# Reshaping a nanobody against a Croceibacter lipoprotein

The target was a putative lipoprotein from Croceibacter, possibly a single domain of it. The nanobody's site combined an asparagine-rich loop with neighboring helices, including one near the end of the chain.

Target sequence: MLRTYIKTILIVLGFGLSSCNSQTTEVITVVNEEEFNTLLANNSNAQLIDVRTVNEFNNGFINNAENIVYDINFKNKLEALDKTKPVMVYCKSGGRSAKASKILEAEGFKIVYDLDGGYDNYRKKAQ

Starting nanobody: DVQLVESGGGLVQPGGSLRLSCAASGFTFSRFAMGWFRQAPGKEREFIGAITSSGGETFYAVSVKGRFTISRDNSKNTLYLQMNSLRPEDTAVYYCAAGLVFSAGSTDYYYWGQGTLVTVSS

The two are predicted to dock like this:
Amino acid sequence: MLRTYIKTILIVLGFGLSSCNSQTTEVITVVNEEEFNTLLANNSNAQLIDVRTVNEFNNGFINNAENIVYDINFKNKLEALDKTKPVMVYCKSGGRSAKASKILEAEGFKIVYDLDGGYDNYRKKAQ
Amino acid sequence: DVQLVESGGGLVQPGGSLRLSCAASGFTFSRFAMGWFRQAPGKEREFIGAITSSGGETFYAVSVKGRFTISRDNSKNTLYLQMNSLRPEDTAVYYCAAGLVFSAGSTDYYYWGQGTLVTVSS
């Protein structure tokens, strides 16, 4: 009984460690502004998207960002992005970009960096 | 040491043109968004326009749209402002600024030049 349970636990932990291959599929990483800037500087092929509204974007955005508004149609707007290249995503404060990141992962994007604290925090730290 | 140095200011008649330059050193110019600002005597500093680090997007204040053009040459670390159809109201000290966001807000810019005076008078 106990020996069989130990072996079953080890097999489950083995499959749990295979489910820990989900860590190797850790597509979404939440990063602070310093990490975000380092990634932008070191990855010339990174795709920087702003998922805020058009009005928010028109009032200021992170340098070179493309506006892809987070709304009910968001996943239908991703065809111009290369799924094999990193995507850097942000919104105003982190809520929409967290949701956008999950959609990007579900659509087959391999590397997503989500800016913690969004545009509002980033512009304060840029000073 | 980070430096932004504006040049090309001077006296010009109304309807004339000037081209300002902003020479950058001490930082990776090609990584920064750039802005132009001006300050007339006795007035608050005014946003003129901005350009992304790639040059892919520009934005202009309504007061200068259609008359002023921002461009950049990343190989020369230089920002430009072409000013056409100048008016007496364009008389100001013109400043370039560098930041990590594309914005009309002066507080979003890290580095600032000393300014160059443009006088539009007959």

All structures and binding effects here came from computation rather than measurement. Residues are numbered sequentially along each chain, not by an antibody scheme. Each variant was made from and compared with the current lead, initially the starting nanobody.

## V101->I

The modeled interface after V101->I was plausibly more stable. In CDR3, the third binding loop, both valine and isoleucine rested against target I62, Y119 and Y122. The extra carbon probably filled this hydrophobic patch better. The variant became the current lead.

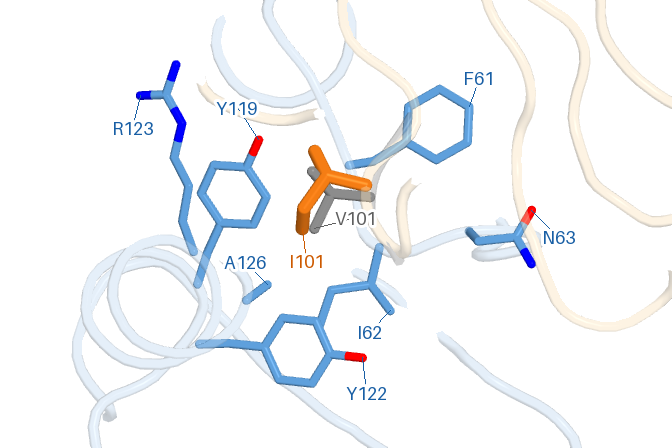
V101->I near target I62, Y119 and Y122, with the old side chain gray, the new one orange and target residues blue. These views use one predicted model apiece and draw its polar contacts as dashes; the description keeps to bonds found in a majority of the models.

## E57->R and F102->L

When E57->R and F102->L were modeled, the complex was stabilized. In CDR2, glutamate had only grazed target F57 and F61; arginine lay against both and formed a salt bridge with target E66. In CDR3, leucine kept phenylalanine's packing and backbone hydrogen bond with target F61 and also reached N63. Charge pairing, fit or both may have helped, and both replacements were carried forward.

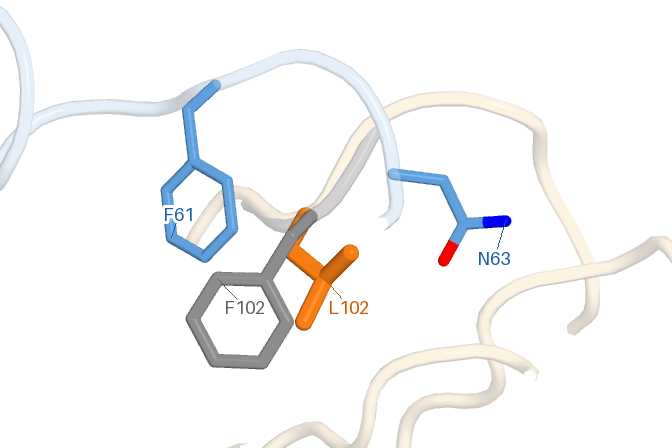
F102->L beside target F61 and N63.

## S53->Y, L102->Y, T107->M and D108->N

This variant was predicted to bind far less tightly than the current lead. It could not be placed reliably. Binder S53 had hydrogen-bonded to target N63 and N64, and binder D108 had paired with target R123, so added bulk and lost charge were both possible causes.

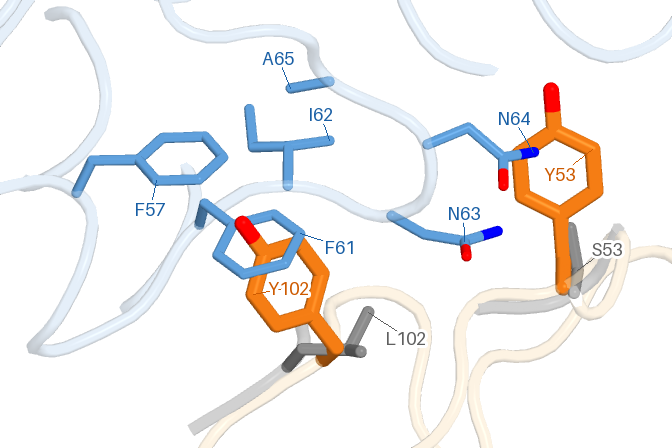
S53->Y and L102->Y laid onto the earlier design's pose, near target F61, N63 and N64.

## A33->N, F59->Y, L100->Q and L102->S

With these replacements, the nanobody was computed to be a much weaker binder. No trustworthy pose emerged. The original side chains had offered nonpolar surfaces to target N63, F61 and Y122, and making them all more polar may have undermined that packing.

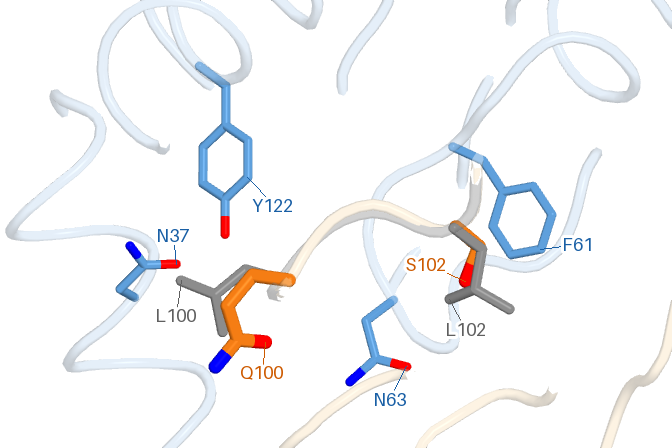
L102->S and L100->Q with target F61, N63 and Y122.

## R31->E, T107->S, D108->H and Y110->L

The predicted interface after these replacements was far less stable. In CDR1, position 31 lost its backbone hydrogen bond to target N63. Histidine still touched target R123 but lacked aspartate's salt bridge, while leucine settled against target Q127 and serine only brushed it. The lost polar interactions may have outweighed the new packing.

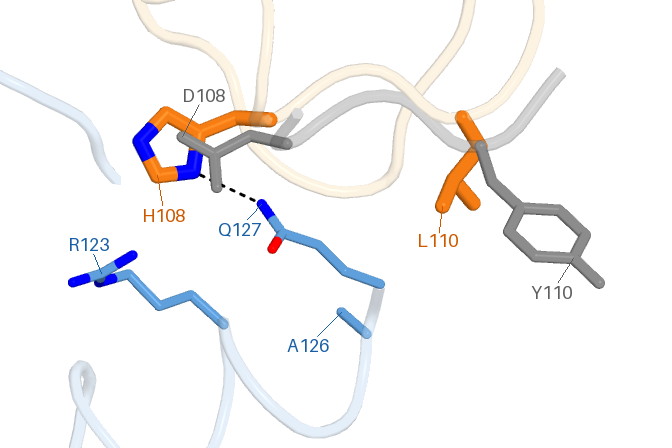
D108->H and Y110->L near target R123, A126 and Q127.

## T107->S

Modeling T107->S alone left the complex essentially unaffected. Both residues merely skimmed target Q127, suggesting that threonine's methyl group contributed little. The current lead was kept.

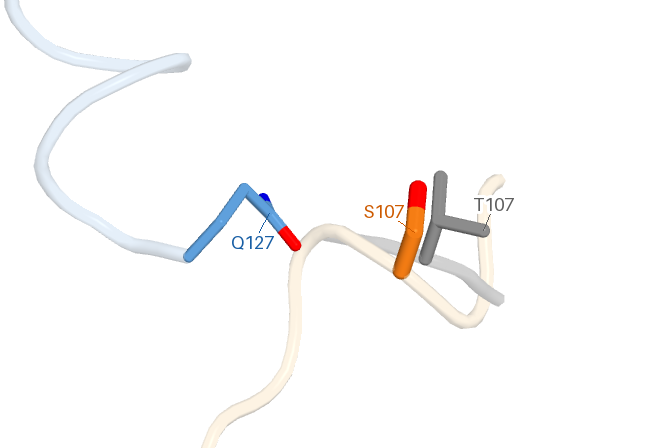
T107->S beside target Q127.

## I101->D, L102->M, S103->L and T107->D

This CDR3 variant was expected to bind far less tightly than the current lead. Its position on the target was uncertain. Binder I101 had nestled against target Y119, Y122 and R123, and burying a charge beside those rings could be costly, although the other replacements may have contributed.

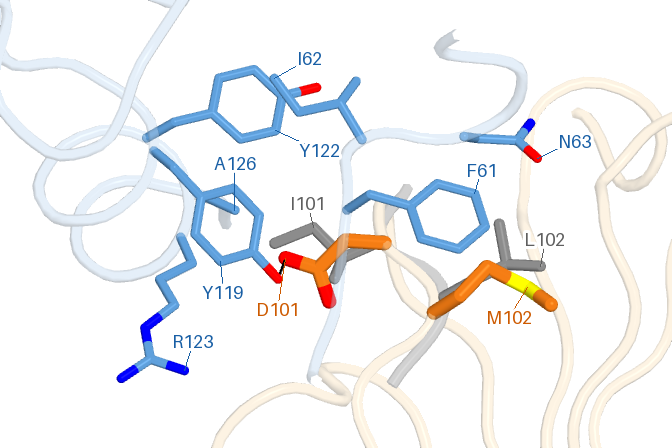
I101->D and L102->M with target F61, Y119 and Y122.

## T52->S and L100->T

The T52->S and L100->T variant was the weaker predicted binder. Serine gave up threonine's packing against target F61 and N64. Position 100 kept its backbone hydrogen bond with target N63 but lost its contact with Y122. Both new side chains seemed too short to cover their aromatic partners.

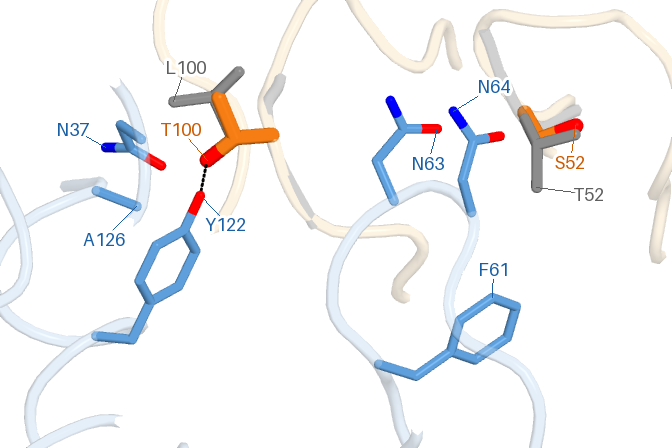
L100->T and T52->S near target F61, N64 and Y122.

## S53->R

The computed interface after S53->R was far less stable. No dependable pose was found. This CDR2 serine had hydrogen-bonded to target N63 and N64, and a long, charged arginine probably could not fit such a close polar contact.

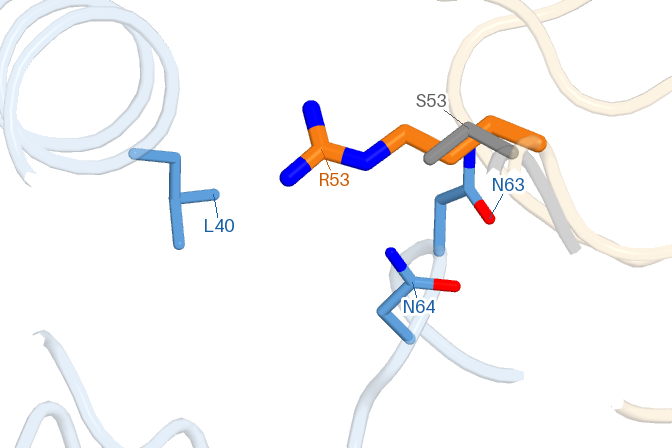
S53->R near target L40, N63 and N64.

## L100->Y and L102->I

When L100->Y and L102->I were modeled, the complex was about as stable as before. Tyrosine took over leucine's contact with target Y122, and isoleucine stayed against target F61, though no longer against N63. Both backbone hydrogen bonds survived, perhaps explaining the tolerance. Neither replacement was kept.

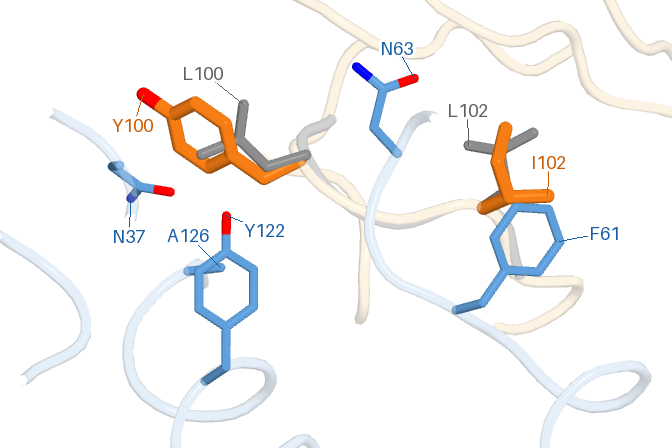
L100->Y and L102->I with target F61, N63 and Y122.

## I101->F

The I101->F variant was predicted to bind far less tightly than the current lead. The ring retained isoleucine's partners and added target F61, I62 and A126, but binder R31 lost its backbone hydrogen bond to target N63. Phenylalanine may have overfilled the patch and shifted the nanobody, touching more while fitting worse.

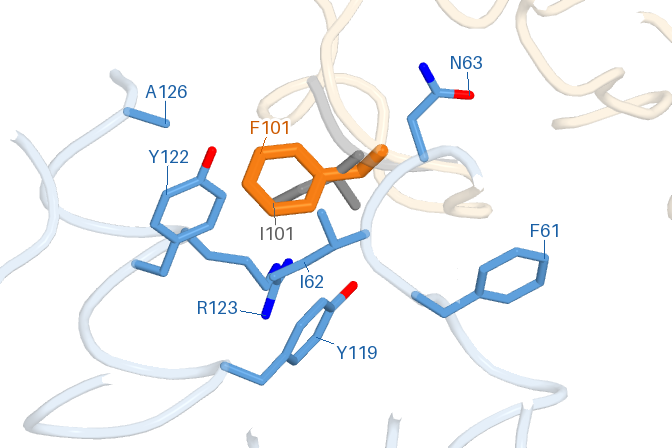
I101->F among target F61, I62, Y119 and Y122.

## Y110->W

Built into the current lead, Y110->W made predicted binding neither stronger nor weaker. Tryptophan leaned on target A126, which tyrosine had scarcely reached, but covering that small side chain apparently added little. The replacement was not adopted.

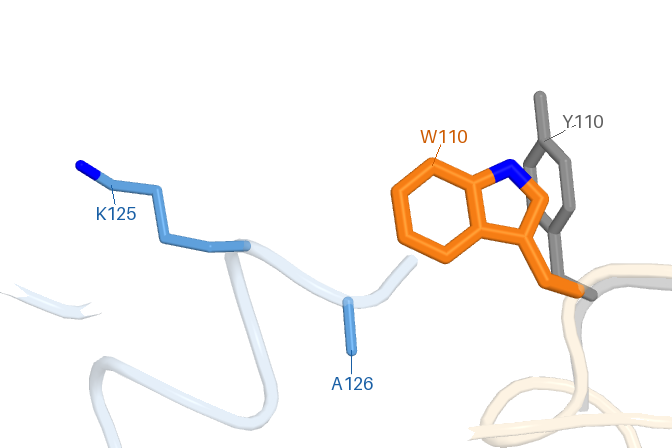
Y110->W beside target K125 and A126.

## L102->Y

The modeled interface after L102->Y alone was far less stable. Tyrosine preserved the contacts with target F61 but lost leucine's packing against N63, and binder F59 lost its hold on target F61. A bulky, polar-tipped ring may have crowded this spot, though the contacts did not fully explain so large a drop.

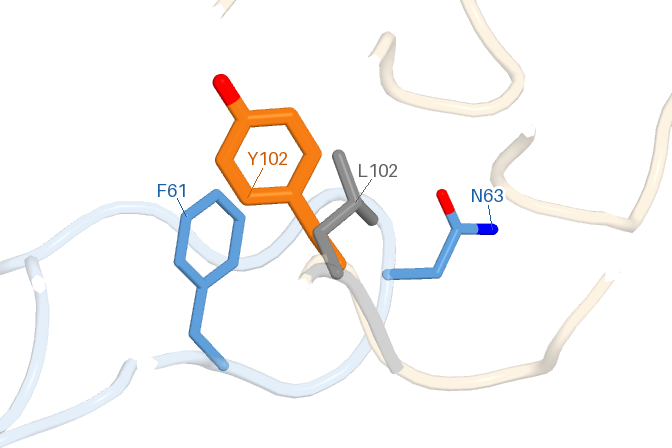
L102->Y beside target F61 and N63.

## R31->N, T52->I, T107->S and Y110->T

Modeled together, these replacements stabilized the complex. Asparagine kept the backbone hydrogen bond to target N63 and gained contact with target A41. Isoleucine let go of target N64 but stayed against F61, a natural partner for its hydrocarbon side chain. Binder positions 107 and 110 remained marginal, while binder R57 gained a hydrogen bond to the backbone of target A65. No single replacement could be credited, and all four entered the current lead.

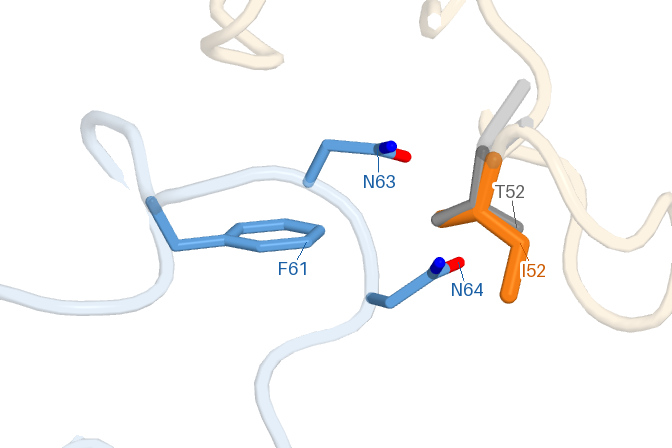
T52->I near target F61, N63 and N64.

## S107->Q

The S107->Q variant was expected to bind about as tightly as the current lead. Serine had grazed target Q127, and the longer glutamine added only a glancing contact with target R123. Serine stayed.

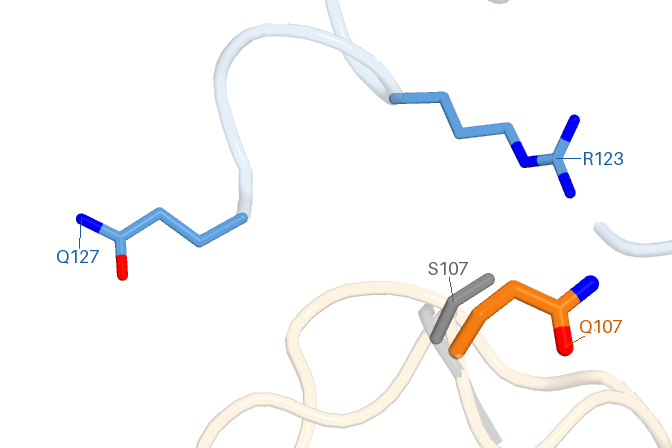
S107->Q near target R123 and Q127.

## I52->T and S107->T

The variant with I52->T and S107->T was computed to be the weaker binder. Position 52 traded target F61 for N64, and binder R57 lost its bond to target A65, although binder S54 regained one to target N64. Since exchanging serine and threonine at 107 had been neutral earlier, losing isoleucine was the likelier cause.

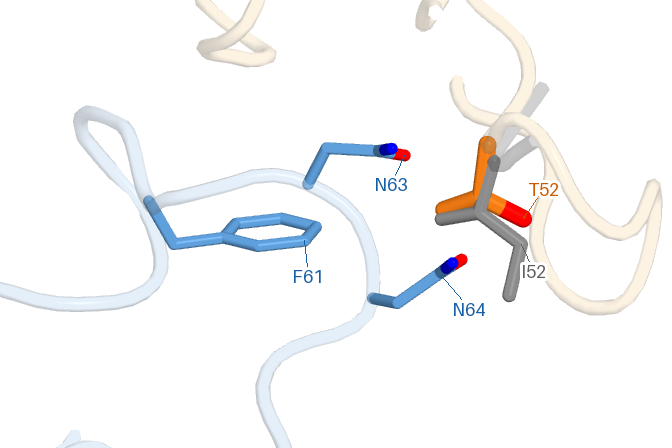
I52->T near target F61, N63 and N64.

## A33->T, I101->V, L102->F and S107->R

The predicted interface after these replacements was far less stable. Threonine hydrogen-bonded to target N63 where alanine had simply packed, and arginine hardly touched target Q127. Valine exchanged target R123 for I62, and phenylalanine lost leucine's contact with target N63. Restoring those two starting residues may have spoiled CDR3's fit, but their effect could not be separated from the others.

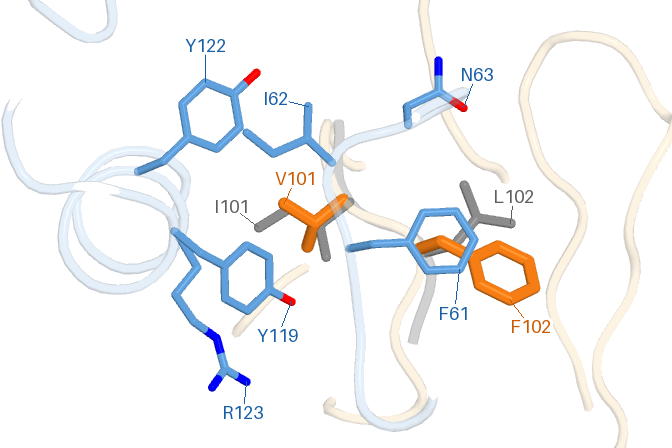
I101->V and L102->F with target F61, I62, Y119 and Y122.

## What the predictions favored

The best design came from the R31->N, T52->I, T107->S and Y110->T variant, which also carried V101->I, E57->R and F102->L. It was predicted to bind far better than the starting nanobody, with a confidently modeled interface.

Final nanobody: DVQLVESGGGLVQPGGSLRLSCAASGFTFSNFAMGWFRQAPGKEREFIGAIISSGGRTFYAVSVKGRFTISRDNSKNTLYLQMNSLRPEDTAVYYCAAGLILSAGSSDYTYWGQGTLVTVSS

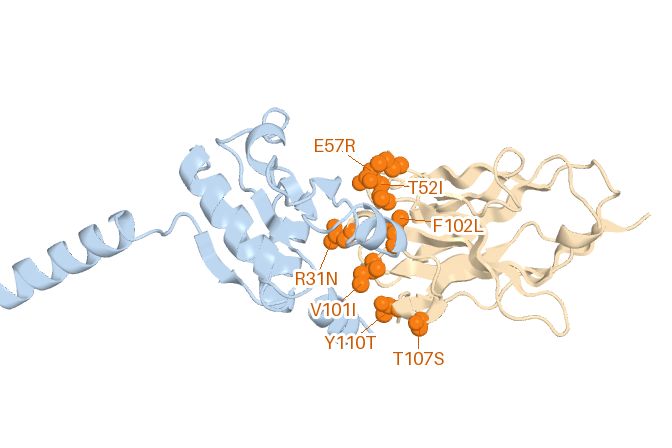
The final complex, with the target pale blue, the binder pale orange and side chains that differ from the start as orange spheres.

The predictions favored a hydrophobic stretch at binder positions 100 to 102, anchored by backbone hydrogen bonds to target F61 and N63. That meant enough reach at 100 to meet target Y122, isoleucine at 101 against target Y119 and Y122, and a branched aliphatic residue such as leucine at 102.

Around this core, the favored design placed binder I52 and F59 against target F61, and binder N31, A33 and a small, polar S53 against target N63. Binder R57 and D108 supplied opposite charges to target E66 and R123, though neither was tested alone. Binder positions 107 and 110 were more forgiving. The predictions argued against arginine at 53, phenylalanine at 101, tyrosine at 102, and combinations that made the core polar or removed the charge at 108.